Substitutions in a minibinder against methylenetetrahydrofolate reductase

The target is methylenetetrahydrofolate reductase (NAD(P)H) from the TACK group, possibly a single domain of it: MDLAGNKIEHPPKFHVGIAANPNAEPIEPELLKIERKVEIGVDFIQTQCVYDIEVAKAFLKEAERWRVPVIIGITPFKSVGMMKYMIKYVPGIKVPEEIQERIIKAKERGGKQAVYEENVEIFTEMIGELKRTTRLAGCHMMAVGFEWIVPKIIERVEGGQPSYLSLEG

The starting design is a 69-residue minibinder: GFLFAAEVRRAGKQAAYAFRKDEKGRLQTSRASAEDAETVKDEDGRTRLVYDLKVAGNRILFVAPAPPN

The predicted pose of the binder on its target:
């Protein structure tokens, strides 16, 4: 089984998937690029970070015809500063203003702890909704310097208690 | 089951984790260190690590950026 439950076996190099950007505007050239790569034979699609759930849903609906698993990228915002830096300097991401406002207002209400809790809410809501309403196969979380948020989000979405945190100590 | 994958970097050490429910609904966890990952080149010539993770009866190949030397 590969990253999303499909088997990936090739001599002597792995071919694990392709990158995709659901935030591309216009989206049609991106979809064409993905389709050509899928025709050659890929095992899964891994996306750029997505913060707009409607963009994610639209992309995942388009992707259904390709019949390969899709893994979305998730990068929680450790701070308002990190968020503003990513918006300014990281190409290919798009953060809806409502998400930005939630993070900024959380900082104003209760500092770092409130920002942490708001990230848990935001991404639990997004992942949960996508699981219920799409064929999303999984997510890849990048939480450098903020790794303790990962098991909290998983616990909220799956109802299980991962042992991930015991390994951070 | 739904796959969660995460990359962790602490004190210059890099690892990948995978989380997935098994057939009985139990959340299983797997960890692989960067030291055990294979190194490959992507289509842009950049070095990537391929983590080989086995979780909930599945083998998952997780590709991540290589750490700097």
């Amino acid at each position: 089984m590969d990253l999303a439950g499909n088997k990936i076996e090739h001599p002597p190099k792995f071919h694990v998937g392709i990158a995709a950007n659901p935030n591309a505007e216009p989206i049609e050239p991106e979809l064409l690029k993905i389709e050509r790569k899928v025709e050659i034979g890929v095992d899964f699609i891994q996306t750029q970070c997505v913060y707009d759930i409607e963009v994610a849903k639209a992309f995942l609906k388009e992707a259904e015809r390709w019949r390969v698993p899709v893994i979305i990228g998730i990068t929680p915002f450790k701070s308002v500063g990190m968020m503003k830096y990513m918006i300014k300097y990281v190409p290919g991401i798009k953060v809806p203003e409502e998400i930005q406002e939630r993070i900024i207002k959380a900082k104003e209400r209760g500092g770092k702890q409130a920002v942490y809790e708001e990230n848990v809410e935001i991404f639990t809501e997004m992942i949960g909704e996508l699981k219920r309403t799409t064929r999303l196969a999984g997510c890849h979380m990048m939480a450098v310097g903020f790794e303790w948020i990962v098991p909290k989000i998983i616990e909220r979405v799956e109802g299980g208690q991962p042992s991930y945190l015991s390994l951070e100590g | 089951g739904f796959l969660f994958a995460a990359e962790v970097r602490r004190a210059g050490k890099q690892a990948a984790y995978a989380f997935r429910k098994d057939e009985k609904g139990r959340l299983q966890t797997s960890r692989a260190s960067a030291e055990d990952a294979e190194t490959v080149k992507d289509e842009d010539g950049r070095t990537r690590l391929v983590y080989d993770l086995k979780v909930a009866g599945n083998r998952i190949l997780f590709v991540a950026p290589a750490p700097p030397n």

The binder's first strand pairs with the target backbone from A137 to M141. Binder F4, F19 and L27 gather around I154 on a target helix, while the binder's sixth strand meets target F14, V16 and H140. All structures and binding changes here come from computer prediction, with nothing measured in the lab. Each mutant is compared with the baseline, the best design so far.

F19->Y is predicted to be harmless. The ring, on the second strand, stays against target I154 and P162 but trades Y164 for L165 as the binder shifts. With no net gain, F19 stays.

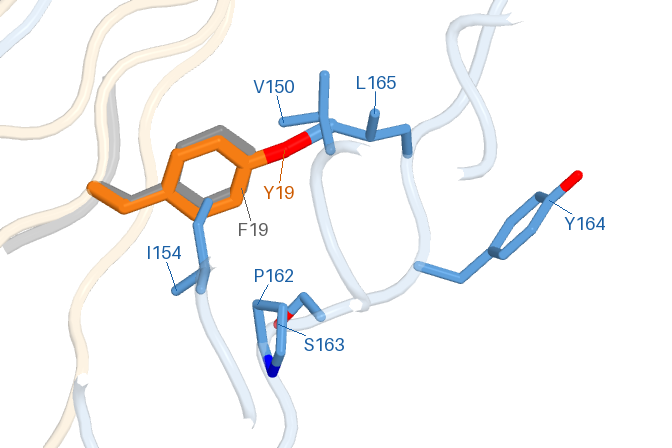
F19->Y near target I154, P162, Y164 and L165, with the old side chain gray, the new one orange and target residues blue. These views use one predicted model apiece and draw its polar contacts as dashes; the text follows the consensus of the predictions, so the two can differ.

L27->W/T29->E raises computed binding and becomes the baseline. On the third strand, W27 keeps leucine's contacts with target I154 and P162, and its broader ring also reaches E158, G160 and Q161. Binder T29 only grazes target P162 and S163, whereas E29 rests on Y164. The wider coverage may outweigh binder K21's reduced contact with target E158, though this mutant cannot separate the two substitutions.

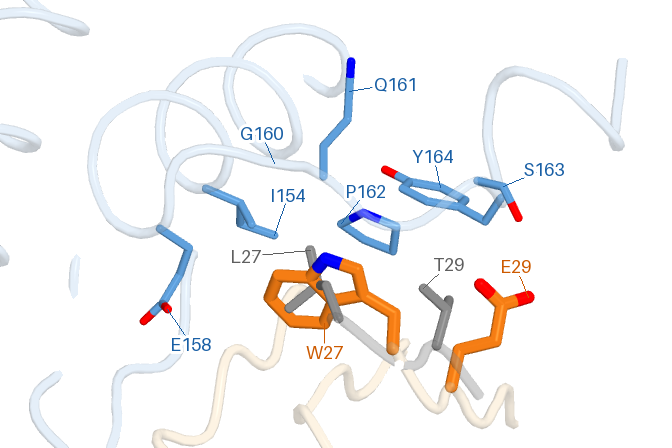
L27->W/T29->E with target I154, E158, P162 and Y164.

E7->Q leaves computed binding about level and is set aside. Both residues lie against target M142 and form backbone hydrogen bonds with M141, A143 and V144, so the charge at this first-strand position appears dispensable.

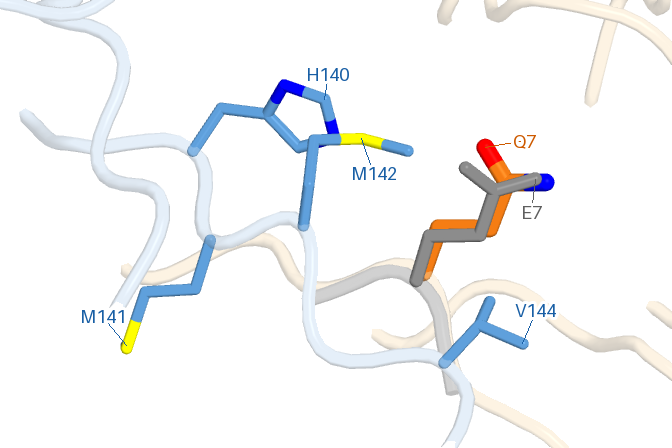
E7->Q beside target M141, M142 and V144.

V63->S is predicted to be tolerated, without a gain, so the baseline stands. This sixth-strand residue bonds to target Q46 through its backbone, which serine can do as well as valine.

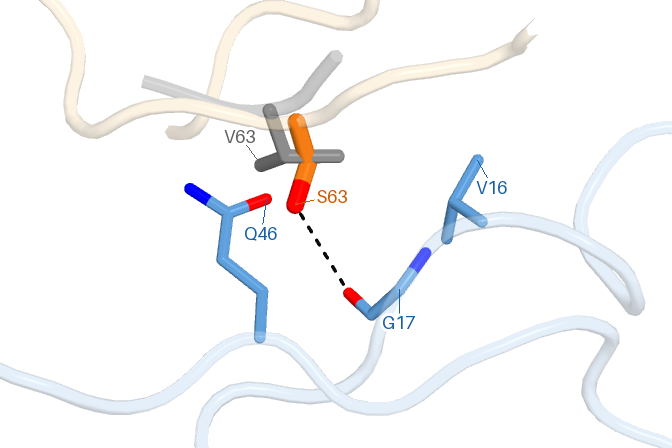
V63->S near target V16, G17 and Q46.

For I60->L/L61->W, the predicted effect is neutral. Position 60 moves from the target's L3 to its F44, and W61 extends beyond target F14 to H15 and V16. Meanwhile, binder E7 loses its backbone bonds to target A143 and V144, perhaps cancelling any benefit. Neither substitution is kept.

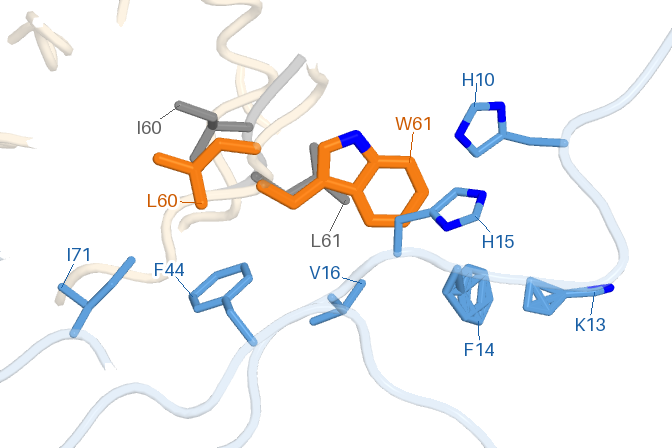
I60->L/L61->W with target F14, H15, V16 and F44.

L3->F/F4->Q is predicted to be severely damaging and is dropped. In the baseline, binder L3 pairs with target A137 and C139, and F4 nestles among target C139, M141, I154, V157 and E158. The mutant cannot be placed reliably, so its contacts are unknown. A polar glutamine in that largely hydrophobic pocket is a plausible cause, but the bulkier F3 may also contribute.

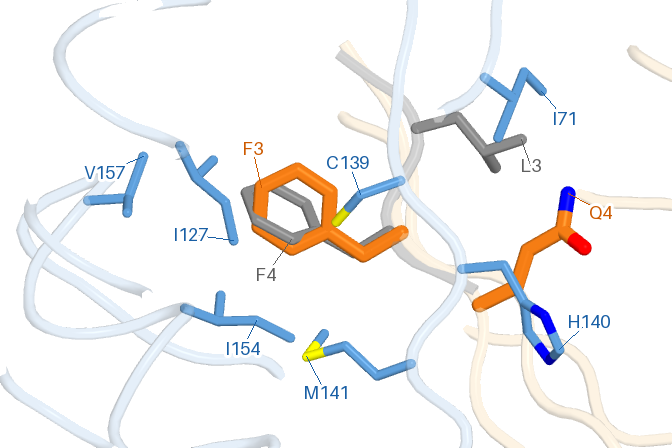
L3->F/F4->Q laid onto the baseline's pose, near target I71, C139, M141, I154 and V157.

R10->V makes little difference to computed binding. Arginine only brushes target Y164 and L165, and valine finds no lasting partner, so there seems to be little to lose. R10 remains.

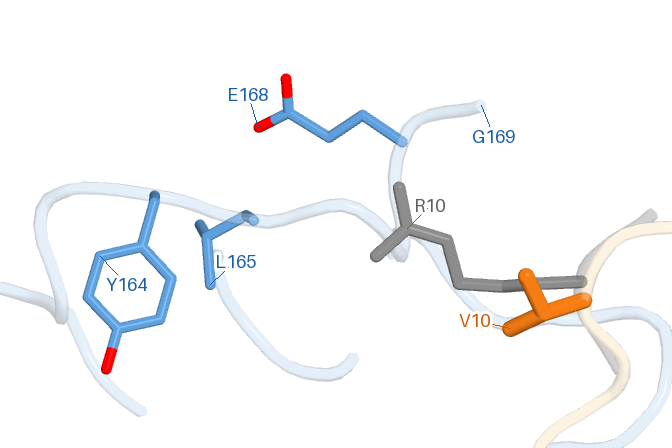
R10->V near target Y164, L165 and E168.

With E7->V, the binder is more likely to bind, by the model, and this mutant becomes the baseline. Valine preserves the backbone bonds to target M141, A143 and V144 and the contact with M142. Elsewhere, binder F2 gains target C139, and binder R9 loses a bond to target E147. The contacts do not explain the gain, but a branched, nonpolar side chain may suit a strand beside methionine better than glutamate or glutamine does.

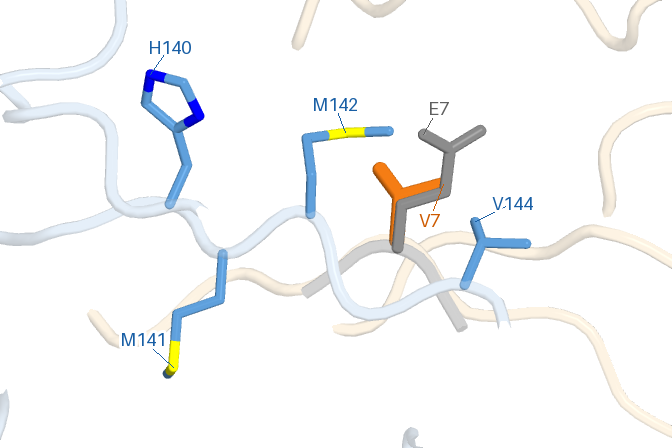
E7->V beside target M141, M142 and V144.

F62->S is predicted to be harmful, so F62 stays. Its ring lies against target Q46 and H140, whereas serine offers a hydrogen bond to H140. Binder I60 also loses target F44. One polar bond seems a poor replacement for the aromatic surface.

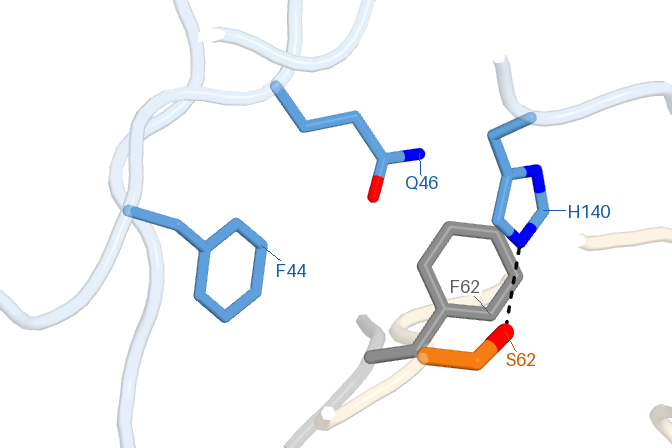
F62->S with target F44, Q46 and H140.

L3->V/P65->F sends computed binding sharply down and is discarded. V3 keeps the backbone pairing but loses leucine's contact with target I71. Binder P65 rests on target M142, while F65 has no stable contact, and binder V7 loses its bonds to target A143 and V144. Either substitution, or both, could be responsible.

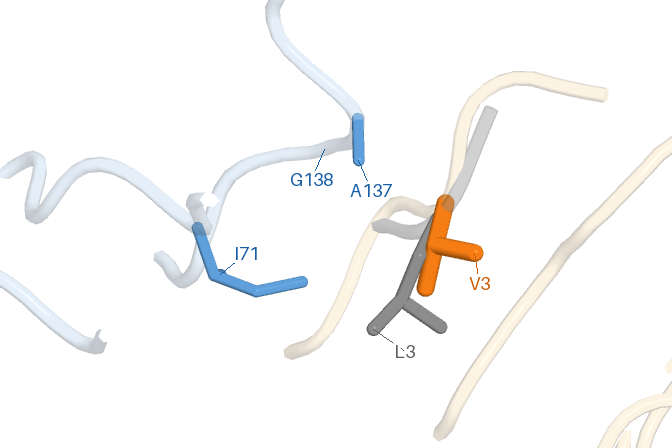
The L3->V substitution near target I71, A137 and G138.

L3->A has a negative predicted effect, and L3 is retained. Alanine still pairs with target A137 and C139 but falls short of I71, and binder V7 loses its backbone bonds to target M141, A143 and V144. Leucine's reach may therefore help seat the whole strand.

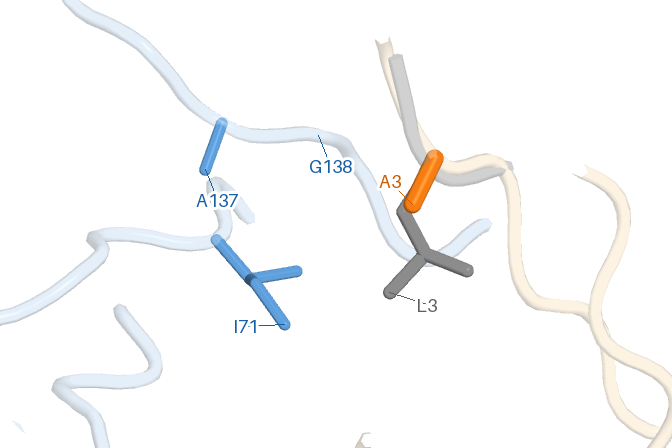
L3->A near target I71, A137 and G138.

A6->F is predicted to be tolerated but is not adopted. Alanine touches target V150, and the ring adds M141 and L165. However, the binder shifts and its V7 loses backbone pairing with the target, so making room for the ring may cost as much as it returns.

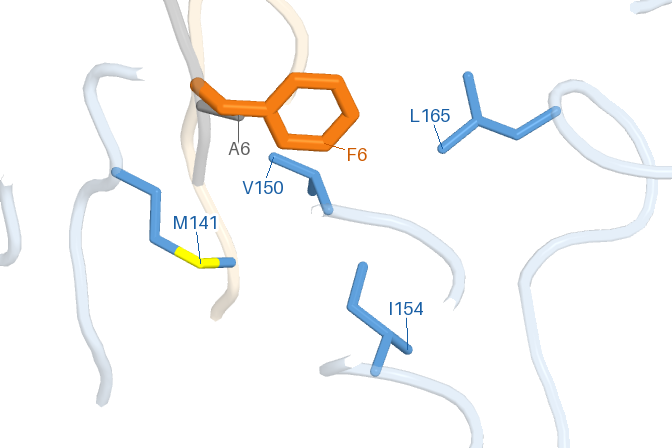
A6->F among target M141, V150, I154 and L165.

After E43->D, computed binding is essentially unchanged. Either acid forms a salt bridge with target K37, probably because the binder loop can accommodate the shorter side chain. The baseline keeps E43.

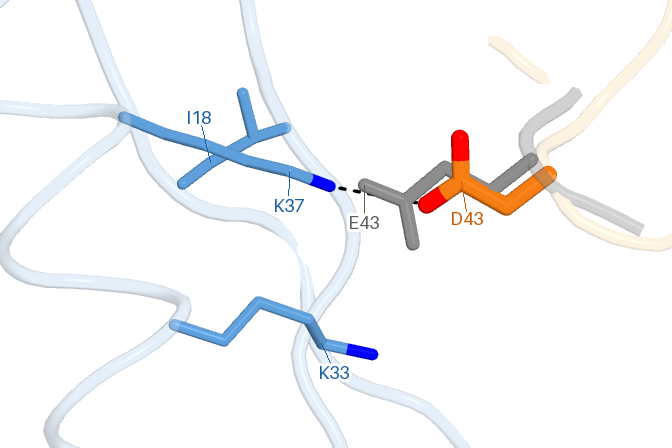
E43->D near target K33 and K37.

V63->S, now on the baseline carrying V7, is predicted to be advantageous and is carried forward. The backbone bond to target Q46 persists, and binder R59 and L61 gain backbone hydrogen bonds to target H15. The smaller residue may let the sixth strand settle closer. Its neutral result alongside E7 suggests that a substitution's value can depend on the rest of the binder.

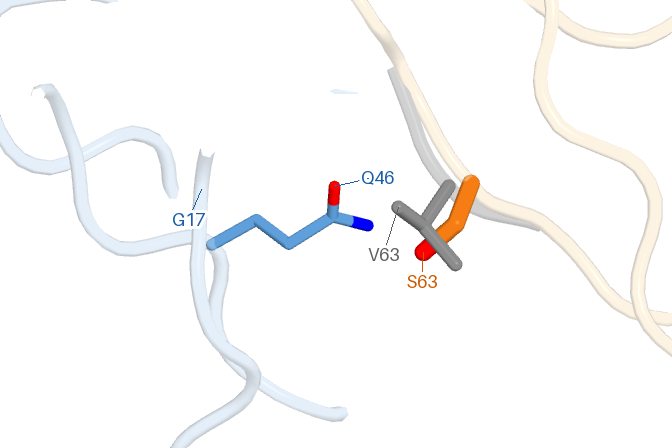
V63->S beside target G17 and Q46.

R9->P makes the binder less likely to bind, by the model, and is rejected. Both residues touch target V144, but binder V7 loses its backbone bond to that residue. Proline restricts backbone geometry and may distort this part of the strand.

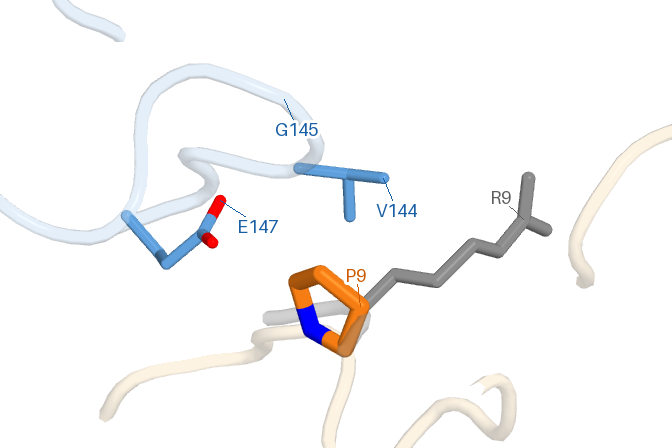
R9->P near target V144, G145 and E147.

E29->V is predicted to be harmless, and the baseline is unchanged. Glutamate's packing and backbone bond with target Y164 give way to a glancing contact with P162. That this costs so little hints that W27 matters more in the earlier pair.

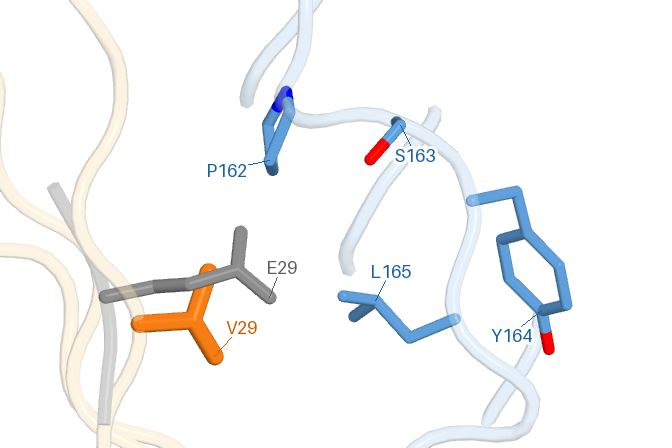
E29->V near target P162, S163 and Y164.

F62->W lowers computed binding and is not kept. Tryptophan retains target Q46, I71 and H140 and adds F44, but binder R59 loses its backbone bond to target H15. The larger ring may nudge the sixth strand out of position even as it touches more of the target.

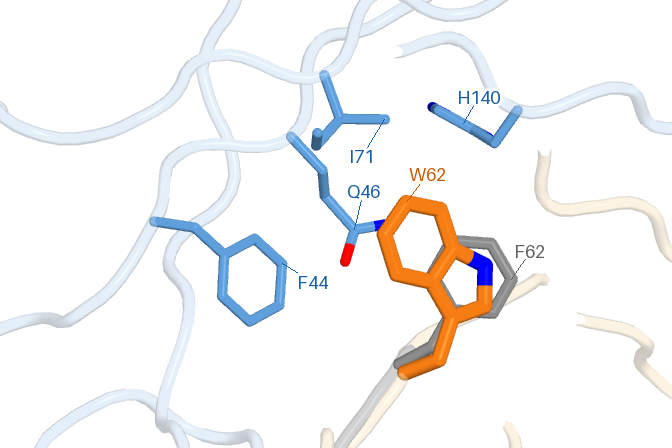
F62->W among target F44, Q46, I71 and H140.

A5->I is predicted to be helpful and enters the baseline. Like alanine, isoleucine pairs with target C139 and M141 and lies against H140, while binder F19 loses target L165. No new partner explains the gain. Isoleucine may cover target H140 more fully or, like valine at position 7, favor the strand shape.

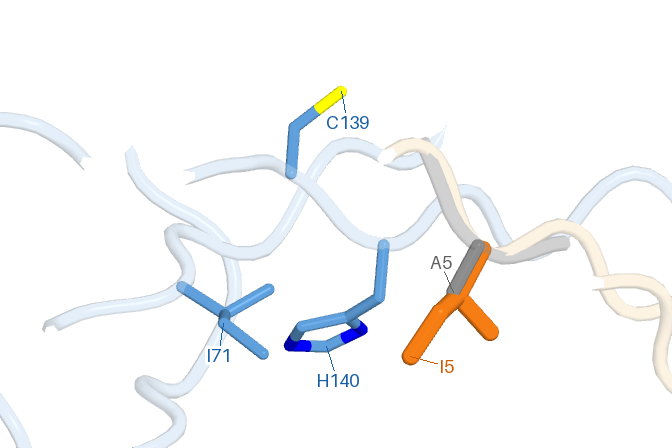
A5->I beside target I71, C139 and H140.

The best design overall carries A5->I/E7->V/L27->W/T29->E/V63->S. Its computed binding is far better than the starting design's, and its interface is predicted with confidence. Its sequence is: GFLFIAVVRRAGKQAAYAFRKDEKGRWQESRASAEDAETVKDEDGRTRLVYDLKVAGNRILFSAPAPPN

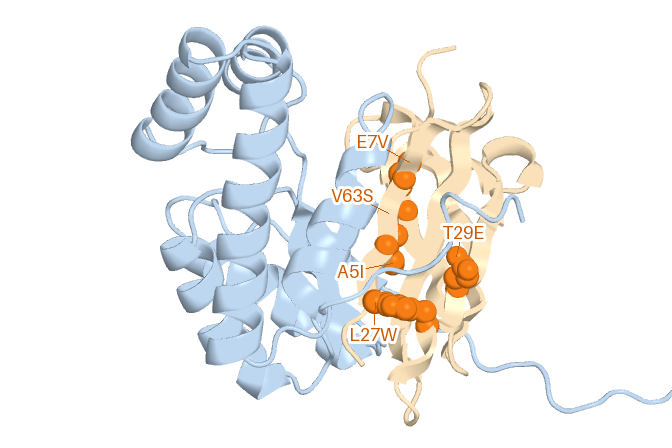
The final complex, with the target pale blue, the binder pale orange and side chains that differ from the start as orange spheres.

Against this target, the predictions favor a hydrophobic first strand paired along target A137 to V144. That means a side chain with leucine's reach at binder position 3, branched nonpolar residues at 5 and 7, and probably phenylalanine at 4, although it is only replaced as part of a pair. On the flanks, they favor phenylalanine at 62 against target H140, serine at 63 when V7 is present, and probably a broad aromatic at 27 over target I154 and P162.

Binder positions 6, 10, 19, 29, 43, 60 and 61 accept the alternatives tried against the residues finally kept, with no predicted gain. The predictions argue against shortening L3, placing proline at 9, replacing F62 with either serine or tryptophan, and especially the pairs L3->F/F4->Q and L3->V/P65->F. Added bulk brings no predicted benefit when it costs backbone hydrogen bonds along the first or sixth strand.